# A nanobody against a DUF222 protein

The target is a DUF222 domain-containing protein from a Streptosporangiales bacterium, possibly just one domain of it. The site spans helices and loops, with an acidic stretch around a tyrosine and a neighbouring group of arginines.

Target sequence: MRKPRHDQRQDWDYDELVAELRAWAAGDYGIEAAVDLLAAHGHWLARRDFRDACLHATAEHLVTDFDLPQVWLGFDTAAAIADHGRVPASGSELQMLAVAVELAGYSTSRPLGDLLRGLDDANTGHVLDAIAHAAGRRVVVSP

Starting nanobody: EVQLVESGGGLVQAGGSLRLSCVASGIIVSKKSMAWYRQPPGNERDWVATITRRNIFYADSVKGRFTVSRDNAKNTLYLQMNSLEPEDTATYYCWDDKTDIWGQGTLVTVSS

The two are predicted to dock like this:
């Protein structure tokens, strides 16, 4: 029998989580691009199993005069998921995670061409937007 | 005290359809991120679909066959399952994202 998760102290639903992650990512174009890509794709951040593995909060050890929890993504753990596929996911779902991991400054075992091959038009658009953001451009204009 | 009660499961032949219901109390369905999961016999719970205030996301394995909706008047989340196959056999669970509360589950069996 699996042990129940006790992450109820995290009072975020999906929309609140995305807002908190964007606040954490602010100021780093690569991390911002990764968070925006995951939010636009929607798959990974919507999943409880992904959140249980990859979300972190500092609330248990507040050592300062402020009392605000901080949430962030563990992209090292996300990279392991993208490389090993230990969760139920399609190839394109794993590719999107791997692109987000690479944009965040972490490595997967997959070369860039393999990450991009076979994505549908919607996912390709999300990736292009994220690359433009990571590079300091906010909109990708495709001729 | 949040409660989620699933219903509508049963035995269905491959190619058939079922509509699952999740009646909520203690929360307002229209304003919350909620999800459907399923647990095939002897396996882990698998994410099926999530509905948020603005979006609906589906696992690729069910996209095009399953549809999530809400009925705000009845405070109920639905899962319409079409073109069912034996691999869809599972106990289906409703989940409230913010409270991390699960329903008791409703069994769907798809026979060949």
């Amino acid at each position: 029998m699996r042990k129940p998760r006790h992450d109820q102290r995290q009072d975020w639903d999906y929309d609140e989580l995305v807002a908190e992650l964007r606040a954490w990512a602010a100021g780093d174009y690569g991390i911002e691009a990764a968070v925006d890509l995951l939010a636009a794709h929607g798959h990974w951040l919507a999943r409880r199993d992904f959140r249980d593995a990859c979300l972190h909060a500092t609330a248990e050890h507040l050592v300062t005069d402020f009392d605000l929890p901080q949430v962030w993504l563990g992209f090292d753990t996300a990279a392991a998921i993208a490389d090993h596929g230990r969760v139920p996911a399609s190839g394109s779902e794993l590719q999107m995670l791997a692109v987000a991991v690479e944009l965040a400054g972490y490595s997967t075992s997959r070369p860039l061409g393999d990450l991009l091959r076979g994505l549908d038009d919607a996912n390709t658009g999300h990736v292009l937007d994220a690359i433009a953001h990571a590079a300091g451009r906010r909109v990708v204009v495709s001729p | 005290e949040v409660q989620l009660v699933e219903s509508g499961g049963g035995l269905v032949q491959a190619g058939g359809s079922l509509r699952l219901s999740c009646v909520a109390s203690g929360i307002i369905v229209s304003k919350k991120s909620m999800a459907w999961y399923r647990q095939p016999p002897g396996n882990e719970r698998d994410w099926v679909a999530t509905i948020t205030r603005r979006n609906i996301f589906y696992a690729d394995s069910v996209k095009g066959r399953f549809t999530v909706s809400r009925d705000n008047a009845k405070n109920t989340l639905y899962l319409q399952m079409n073109s069912l196959e034996p691999e869809d056999t599972a106990t289906y669970y409703c989940w409230d994202d913010k409270t991390d509360i699960w329903g008791q589950g409703t069994l769907v069996t798809v026979s060949s």

Every structure and outcome here is a computational prediction, not an assay result. Numbering runs sequentially along each chain rather than by an antibody scheme. Each trial makes its swaps in the best nanobody so far, the template, which changes only where stated.

## CDR2, CDR3 and the acidic stretch

The first trial puts serine in place of Arg54, a CDR2 residue that grazes target Asp15. The predicted outcome is better binding, and Ser54 enters the template. The serine makes no lasting contact, so perhaps the long arginine costs more to accommodate than its glancing contact repays.

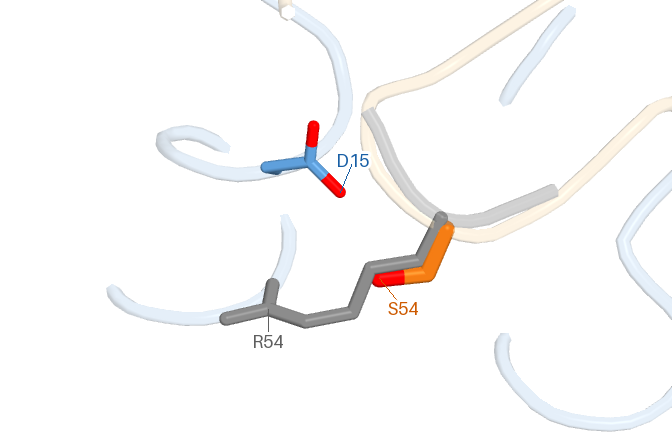
Serine (orange) in place of Arg54 (gray), with target Asp15 (blue). Here and below, any dashes link polar atoms that lie close in one sampled model; the description keeps to bonds found in a majority of the models.

In CDR3, tyrosines go in place of Lys98 and Thr99. The lysine hydrogen-bonds to the backbone of target Asp11 and pairs with target Glu16; the threonine has no steady partner. The predicted effect is far weaker binding. No reliable pose emerges, plausibly because tyrosine cannot replace the salt bridge, though either swap could be responsible.

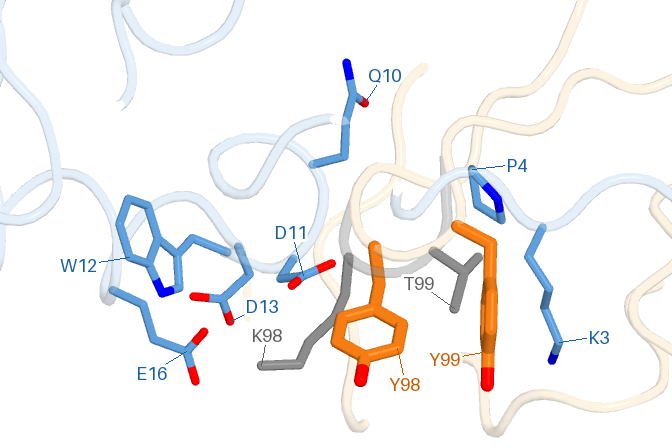
Tyrosines in place of Lys98 and Thr99, near target Asp11, Trp12, Asp13 and Glu16.

Asparagine in place of CDR2's Thr52, which rests against target Tyr14, is predicted to weaken binding greatly. The nanobody can no longer be placed with confidence. Asparagine is more polar and lacks threonine's methyl group, so it probably fits the ring poorly.

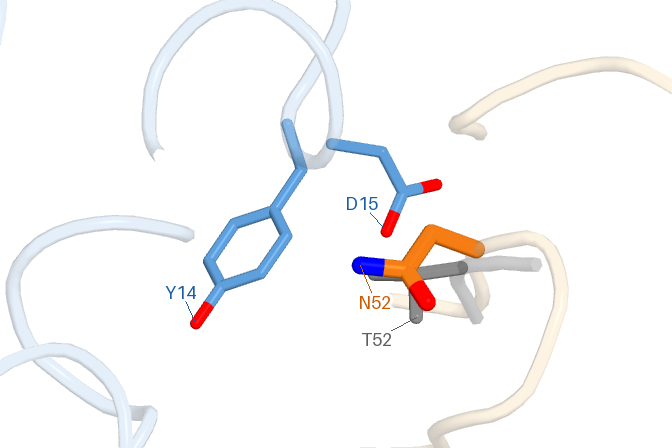
Asparagine in place of Thr52, overlaid on the template's pose, with target Tyr14 and Asp15.

Next come tyrosine in place of Phe57 and phenylalanine in place of Tyr58, both in CDR2. Phe57 lies against target Tyr14, His41 and Gly42, while Tyr58 makes no regular contact. The computed outcome is a steep decline in binding. The complex is poorly defined; an added hydroxyl at 57 may crowd that patch, but the swaps are not separated.

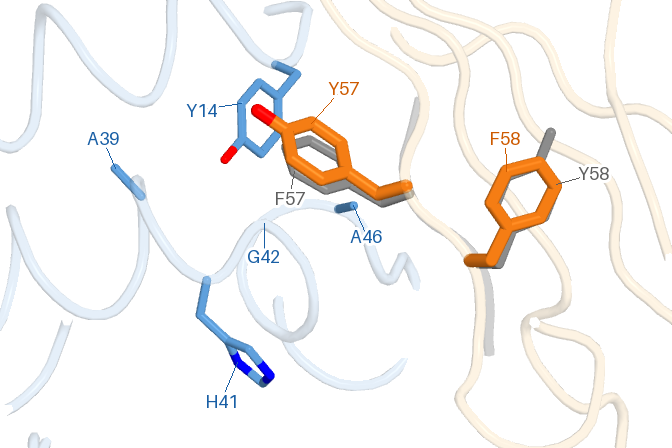
Tyrosine in place of Phe57 and phenylalanine in place of Tyr58, near target Tyr14, His41 and Gly42.

Tyrosine in place of Thr52 is paired with glutamine in place of CDR3's Trp95. The old residues lean on target Tyr14 and Arg48, respectively. Binding is expected to become much weaker. With no dependable pose, I can only suspect too much bulk at 52, loss of the broad ring against the arginine, or both.

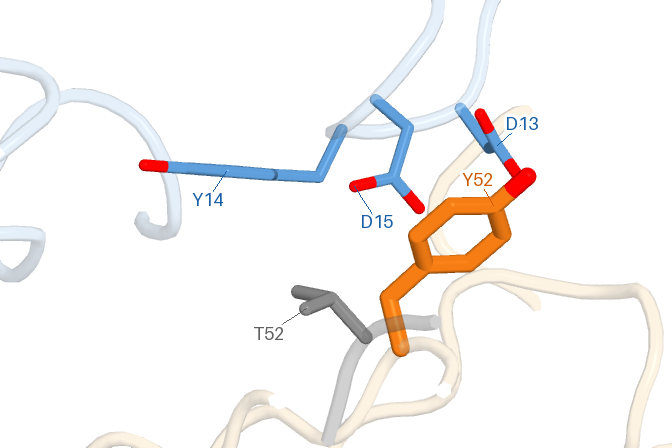
Tyrosine in place of Thr52, overlaid on the template's pose, with target Asp13, Tyr14 and Asp15.

## Charged contacts and their neighbours

The next trial has arginine in place of CDR1's Lys32, which brushes target Asp13, and serine in place of CDR3's Asp100, which salt-bridges to target Arg48. Together they sharply weaken predicted binding. Arg32 keeps the same light contact, whereas Ser100 scarcely reaches the target arginine, making the lost charge pair the likelier cause.

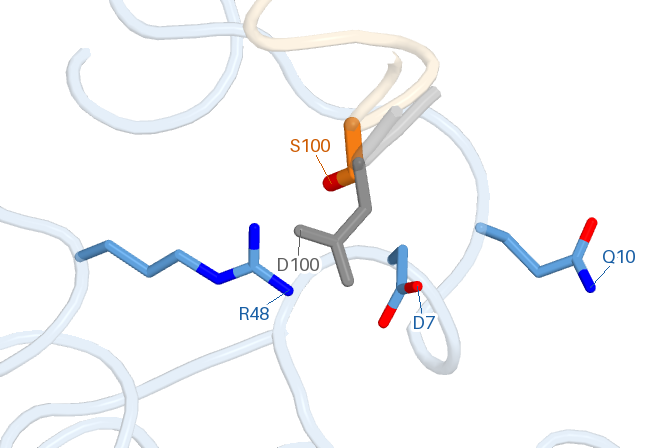
Serine in place of Asp100, with target Asp7, Gln10 and Arg48.

In CDR2, tyrosine goes in place of Arg53, which meets target Asp15 through packing and a backbone hydrogen bond, and leucine in place of Phe57, the ring beside target Tyr14. The modelled outcome is a large decline. No convincing arrangement remains, perhaps because a positive charge and a flat packing surface disappear together.

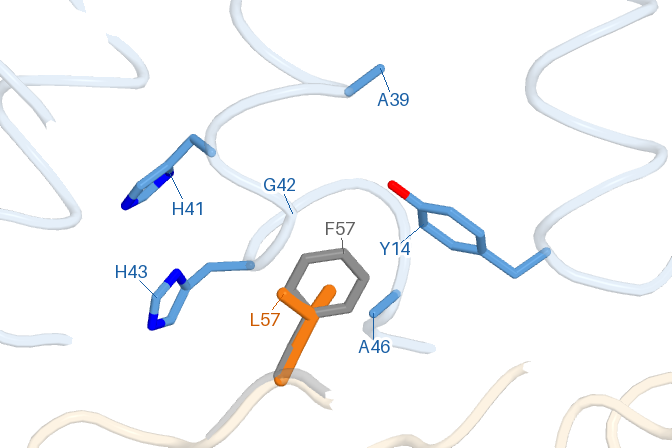
Leucine in place of Phe57, overlaid on the template's pose, with target Tyr14, His41 and Gly42.

Leucine goes in place of Met34, a CDR1 residue without steady target contact. The expected effect is weaker binding. Leucine also stays clear, but binder Lys98 trades its hydrogen bond to target Asp11 for packing against target Trp12 and Asp13, and binder Arg53 gains a salt bridge to that Asp13. This suggests an indirect shift of the loops.

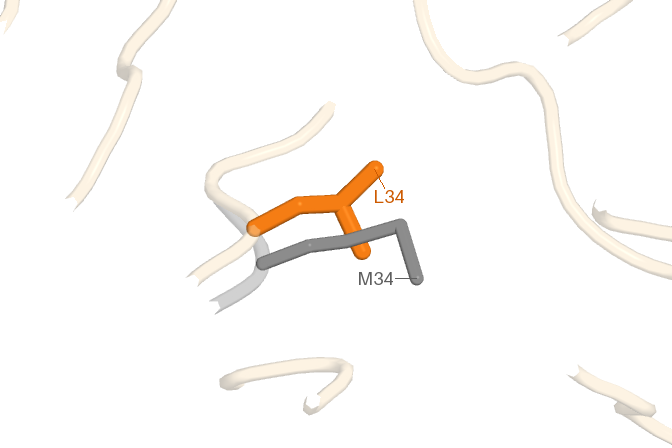
Leucine in place of Met34, with no target residue near enough to draw.

Glutamate in place of Thr52, the neighbour of target Tyr14, comes with leucine in place of CDR3's Asp97. On the target, that aspartate touches Asp13, hydrogen-bonds to the Tyr14 backbone and pairs with Arg51. The swaps are computed to weaken binding severely, leaving no trustworthy pose. Leucine cannot make those polar bonds, and the acidic stretch may repel glutamate.

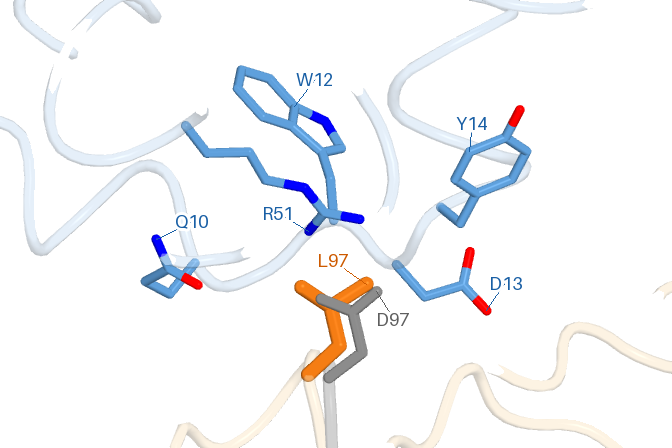
Leucine in place of Asp97, overlaid on the template's pose, with target Asp13, Tyr14 and Arg51.

Serine then goes in place of Lys31, a CDR1 residue with no consistent target partner. The predicted outcome is much poorer binding. Serine has no partner either, so the contacts do not explain the loss.

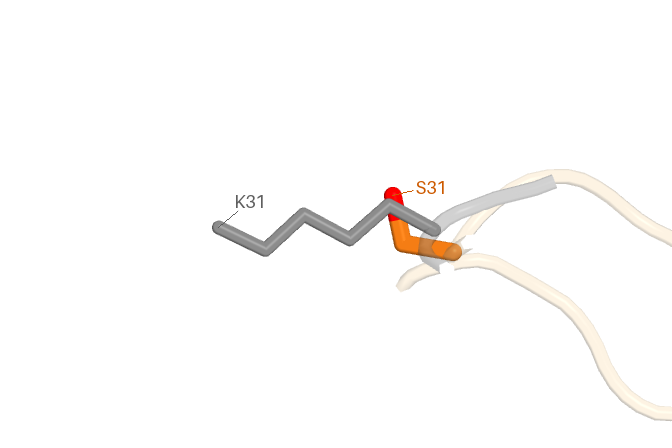
Serine in place of Lys31, with no target residue near enough to draw.

## CDR1 and the flanks of CDR2

Leucine in place of Phe57 returns, now with glutamine in place of Ala59. The phenylalanine covers target Tyr14, His41 and Gly42; the alanine skims target His43 and Glu93. Binding is expected to get weaker. Leu57 loses target His41, and Gln59 only brushes target Glu93. Binder framework residues Asp46, Thr50 and Asp60 also lose packing against target Pro88, Ala46 and Ser90, respectively, suggesting that the whole face sits less snugly.

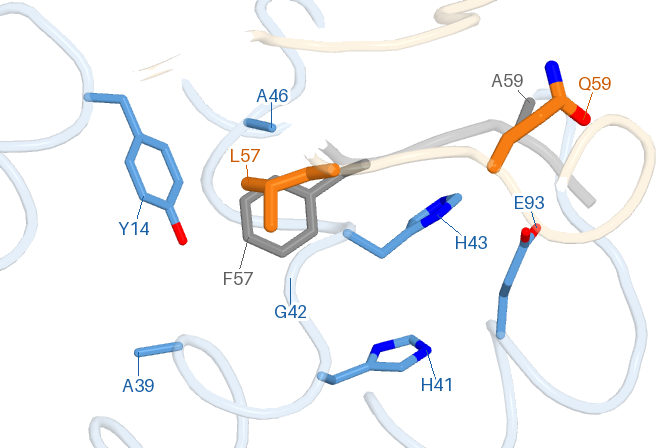
Leucine in place of Phe57 and glutamine in place of Ala59, with target Tyr14, His41, Gly42 and Glu93.

Arginine in place of Lys32, at the edge of target Asp13, is now combined with glutamate in place of Ser54, which has no steady contact. The pair strengthens predicted binding, and both join the template. Arg32 still only grazes the aspartate and Glu54 finds no partner, so the contacts leave the gain unexplained. It does point further toward Ser100 as the trouble in the earlier pairing with Arg32.

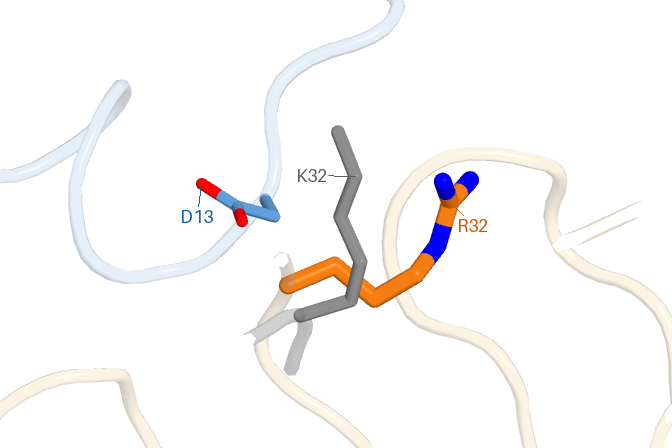
Arginine in place of Lys32, with target Asp13.

Glycine then goes in place of the new Arg32, which lightly touches target Asp13. The computed outcome is a large drop in binding, with no well-defined pose. Glycine may loosen CDR1, and it removes a positive charge near an acidic surface.

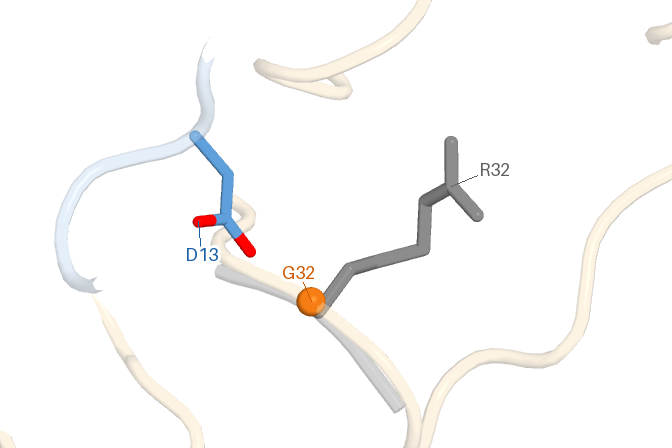
Glycine in place of Arg32, overlaid on the template's pose, with target Asp13.

Leucine in place of Met34, still out of steady contact, is tried on this newer template. Binding is expected to be about the same, and methionine stays. Binder Lys98 again gains packing against target Trp12, but this time without giving up a bond to target Asp11, which may explain the milder result.

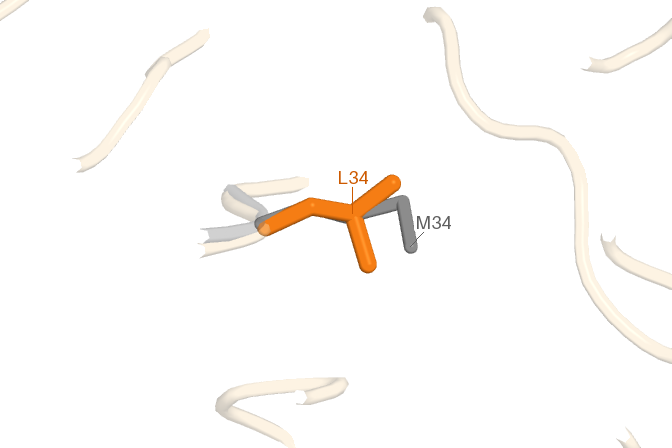
Leucine in place of Met34, with no target residue close enough to show.

Glycine in place of Arg32, beside target Asp13, next accompanies lysine in place of Arg53, which holds target Asp15 by a salt bridge, packing and a backbone hydrogen bond. The pair greatly weakens modelled binding. Gly32 and Lys53 only skim their aspartates, and binder Ser33 stops packing against target Asp13 and Tyr14. Since the glycine is damaging alone, lysine's share is unclear.

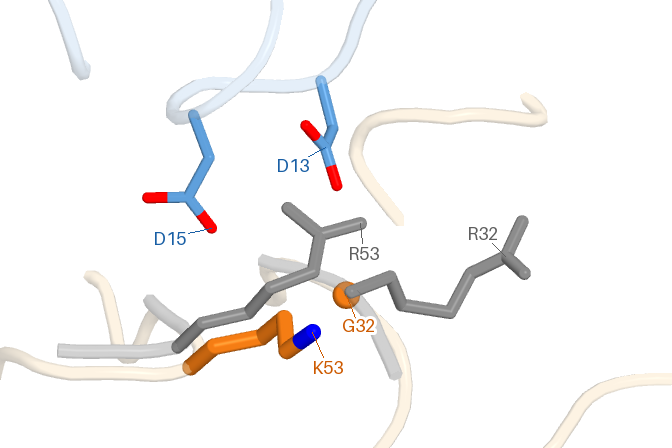
Lysine in place of Arg53 and glycine in place of Arg32, with target Asp13 and Asp15.

In CDR2, serine goes in place of Glu54 and alanine in place of Tyr58; neither old residue steadily touches the target. The predicted outcome is an improvement, and both swaps enter the template. Ser54 just reaches target Asp15, and Ala58 has no partner. Removing a negative charge near that aspartate may help, as might trimming the ring, but neither is tested alone.

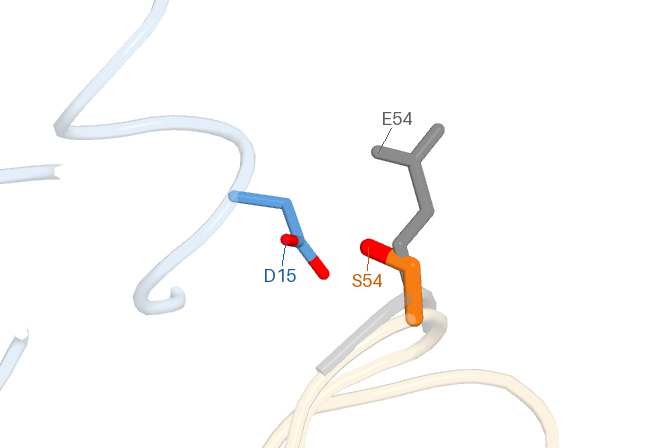
Serine in place of Glu54, with target Asp15.

Glycine goes in place of CDR1's Ser33, which nestles against target Asp13 and Tyr14 and hydrogen-bonds with both. The computed effect is far weaker binding. The pose becomes uncertain, probably because glycine has no hydroxyl to offer the target backbone and makes the loop more flexible.

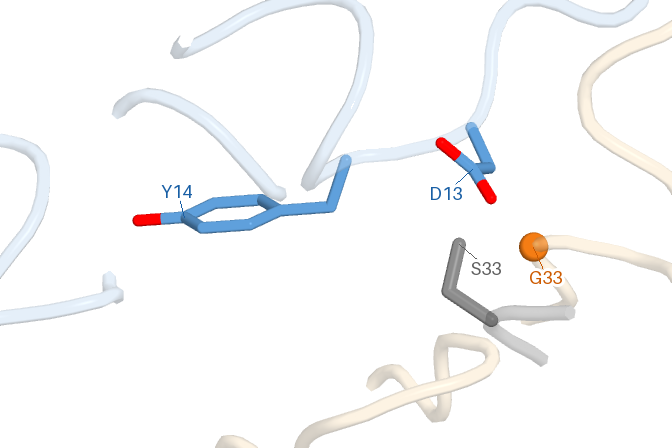
Glycine in place of Ser33, with target Asp13 and Tyr14.

Tyrosine in place of Arg53 is tried with alanine in place of Ser54. The arginine now bridges target Asp13 and Asp15, and the serine brushes the latter. The pair is predicted to weaken binding drastically. No credible pose results; losing both salt bridges seems the main cost, although alanine may contribute.

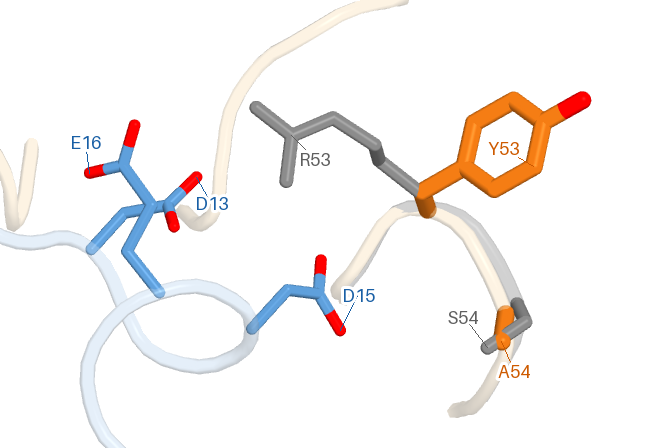
Tyrosine in place of Arg53 and alanine in place of Ser54, overlaid on the template's pose, with target Asp13, Asp15 and Glu16.

## The whole interface

The best design has arginine in place of Lys32, serine in place of Arg54 and alanine in place of Tyr58. It is predicted to bind far better than the start, with a confidently modelled interface.

Final nanobody: EVQLVESGGGLVQAGGSLRLSCVASGIIVSKRSMAWYRQPPGNERDWVATITRSNIFAADSVKGRFTVSRDNAKNTLYLQMNSLEPEDTATYYCWDDKTDIWGQGTLVTVSS

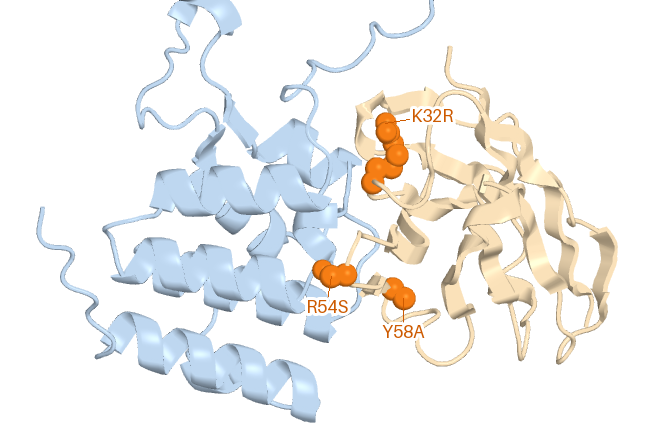
The final complex, with the target pale blue, the binder pale orange and side chains that differ from the start as orange spheres.

The predictions favor a binder that answers both of the target's charged patches. Basic Arg53 and Lys98 meet target Asp13, Asp15 and Glu16, while acidic Asp97 and Asp100 meet target Arg51 and Arg48, with binder Trp95 lying against the latter. Around target Tyr14, they favor small hydroxyl-bearing residues at binder positions 33 and 52 and phenylalanine at 57. Several of these preferences rest on paired swaps. The binder's framework adds contacts through Tyr37, Asp46, Trp47, Thr50 and Asp60, none of which is varied.

The predicted gains come from the margins, with arginine at 32, serine at 54 and alanine at 58 the favored combination, though even peripheral Lys31 appears worth keeping. The models argue against glycine at 32 or 33, larger side chains at 52, and swaps that remove the salt bridges.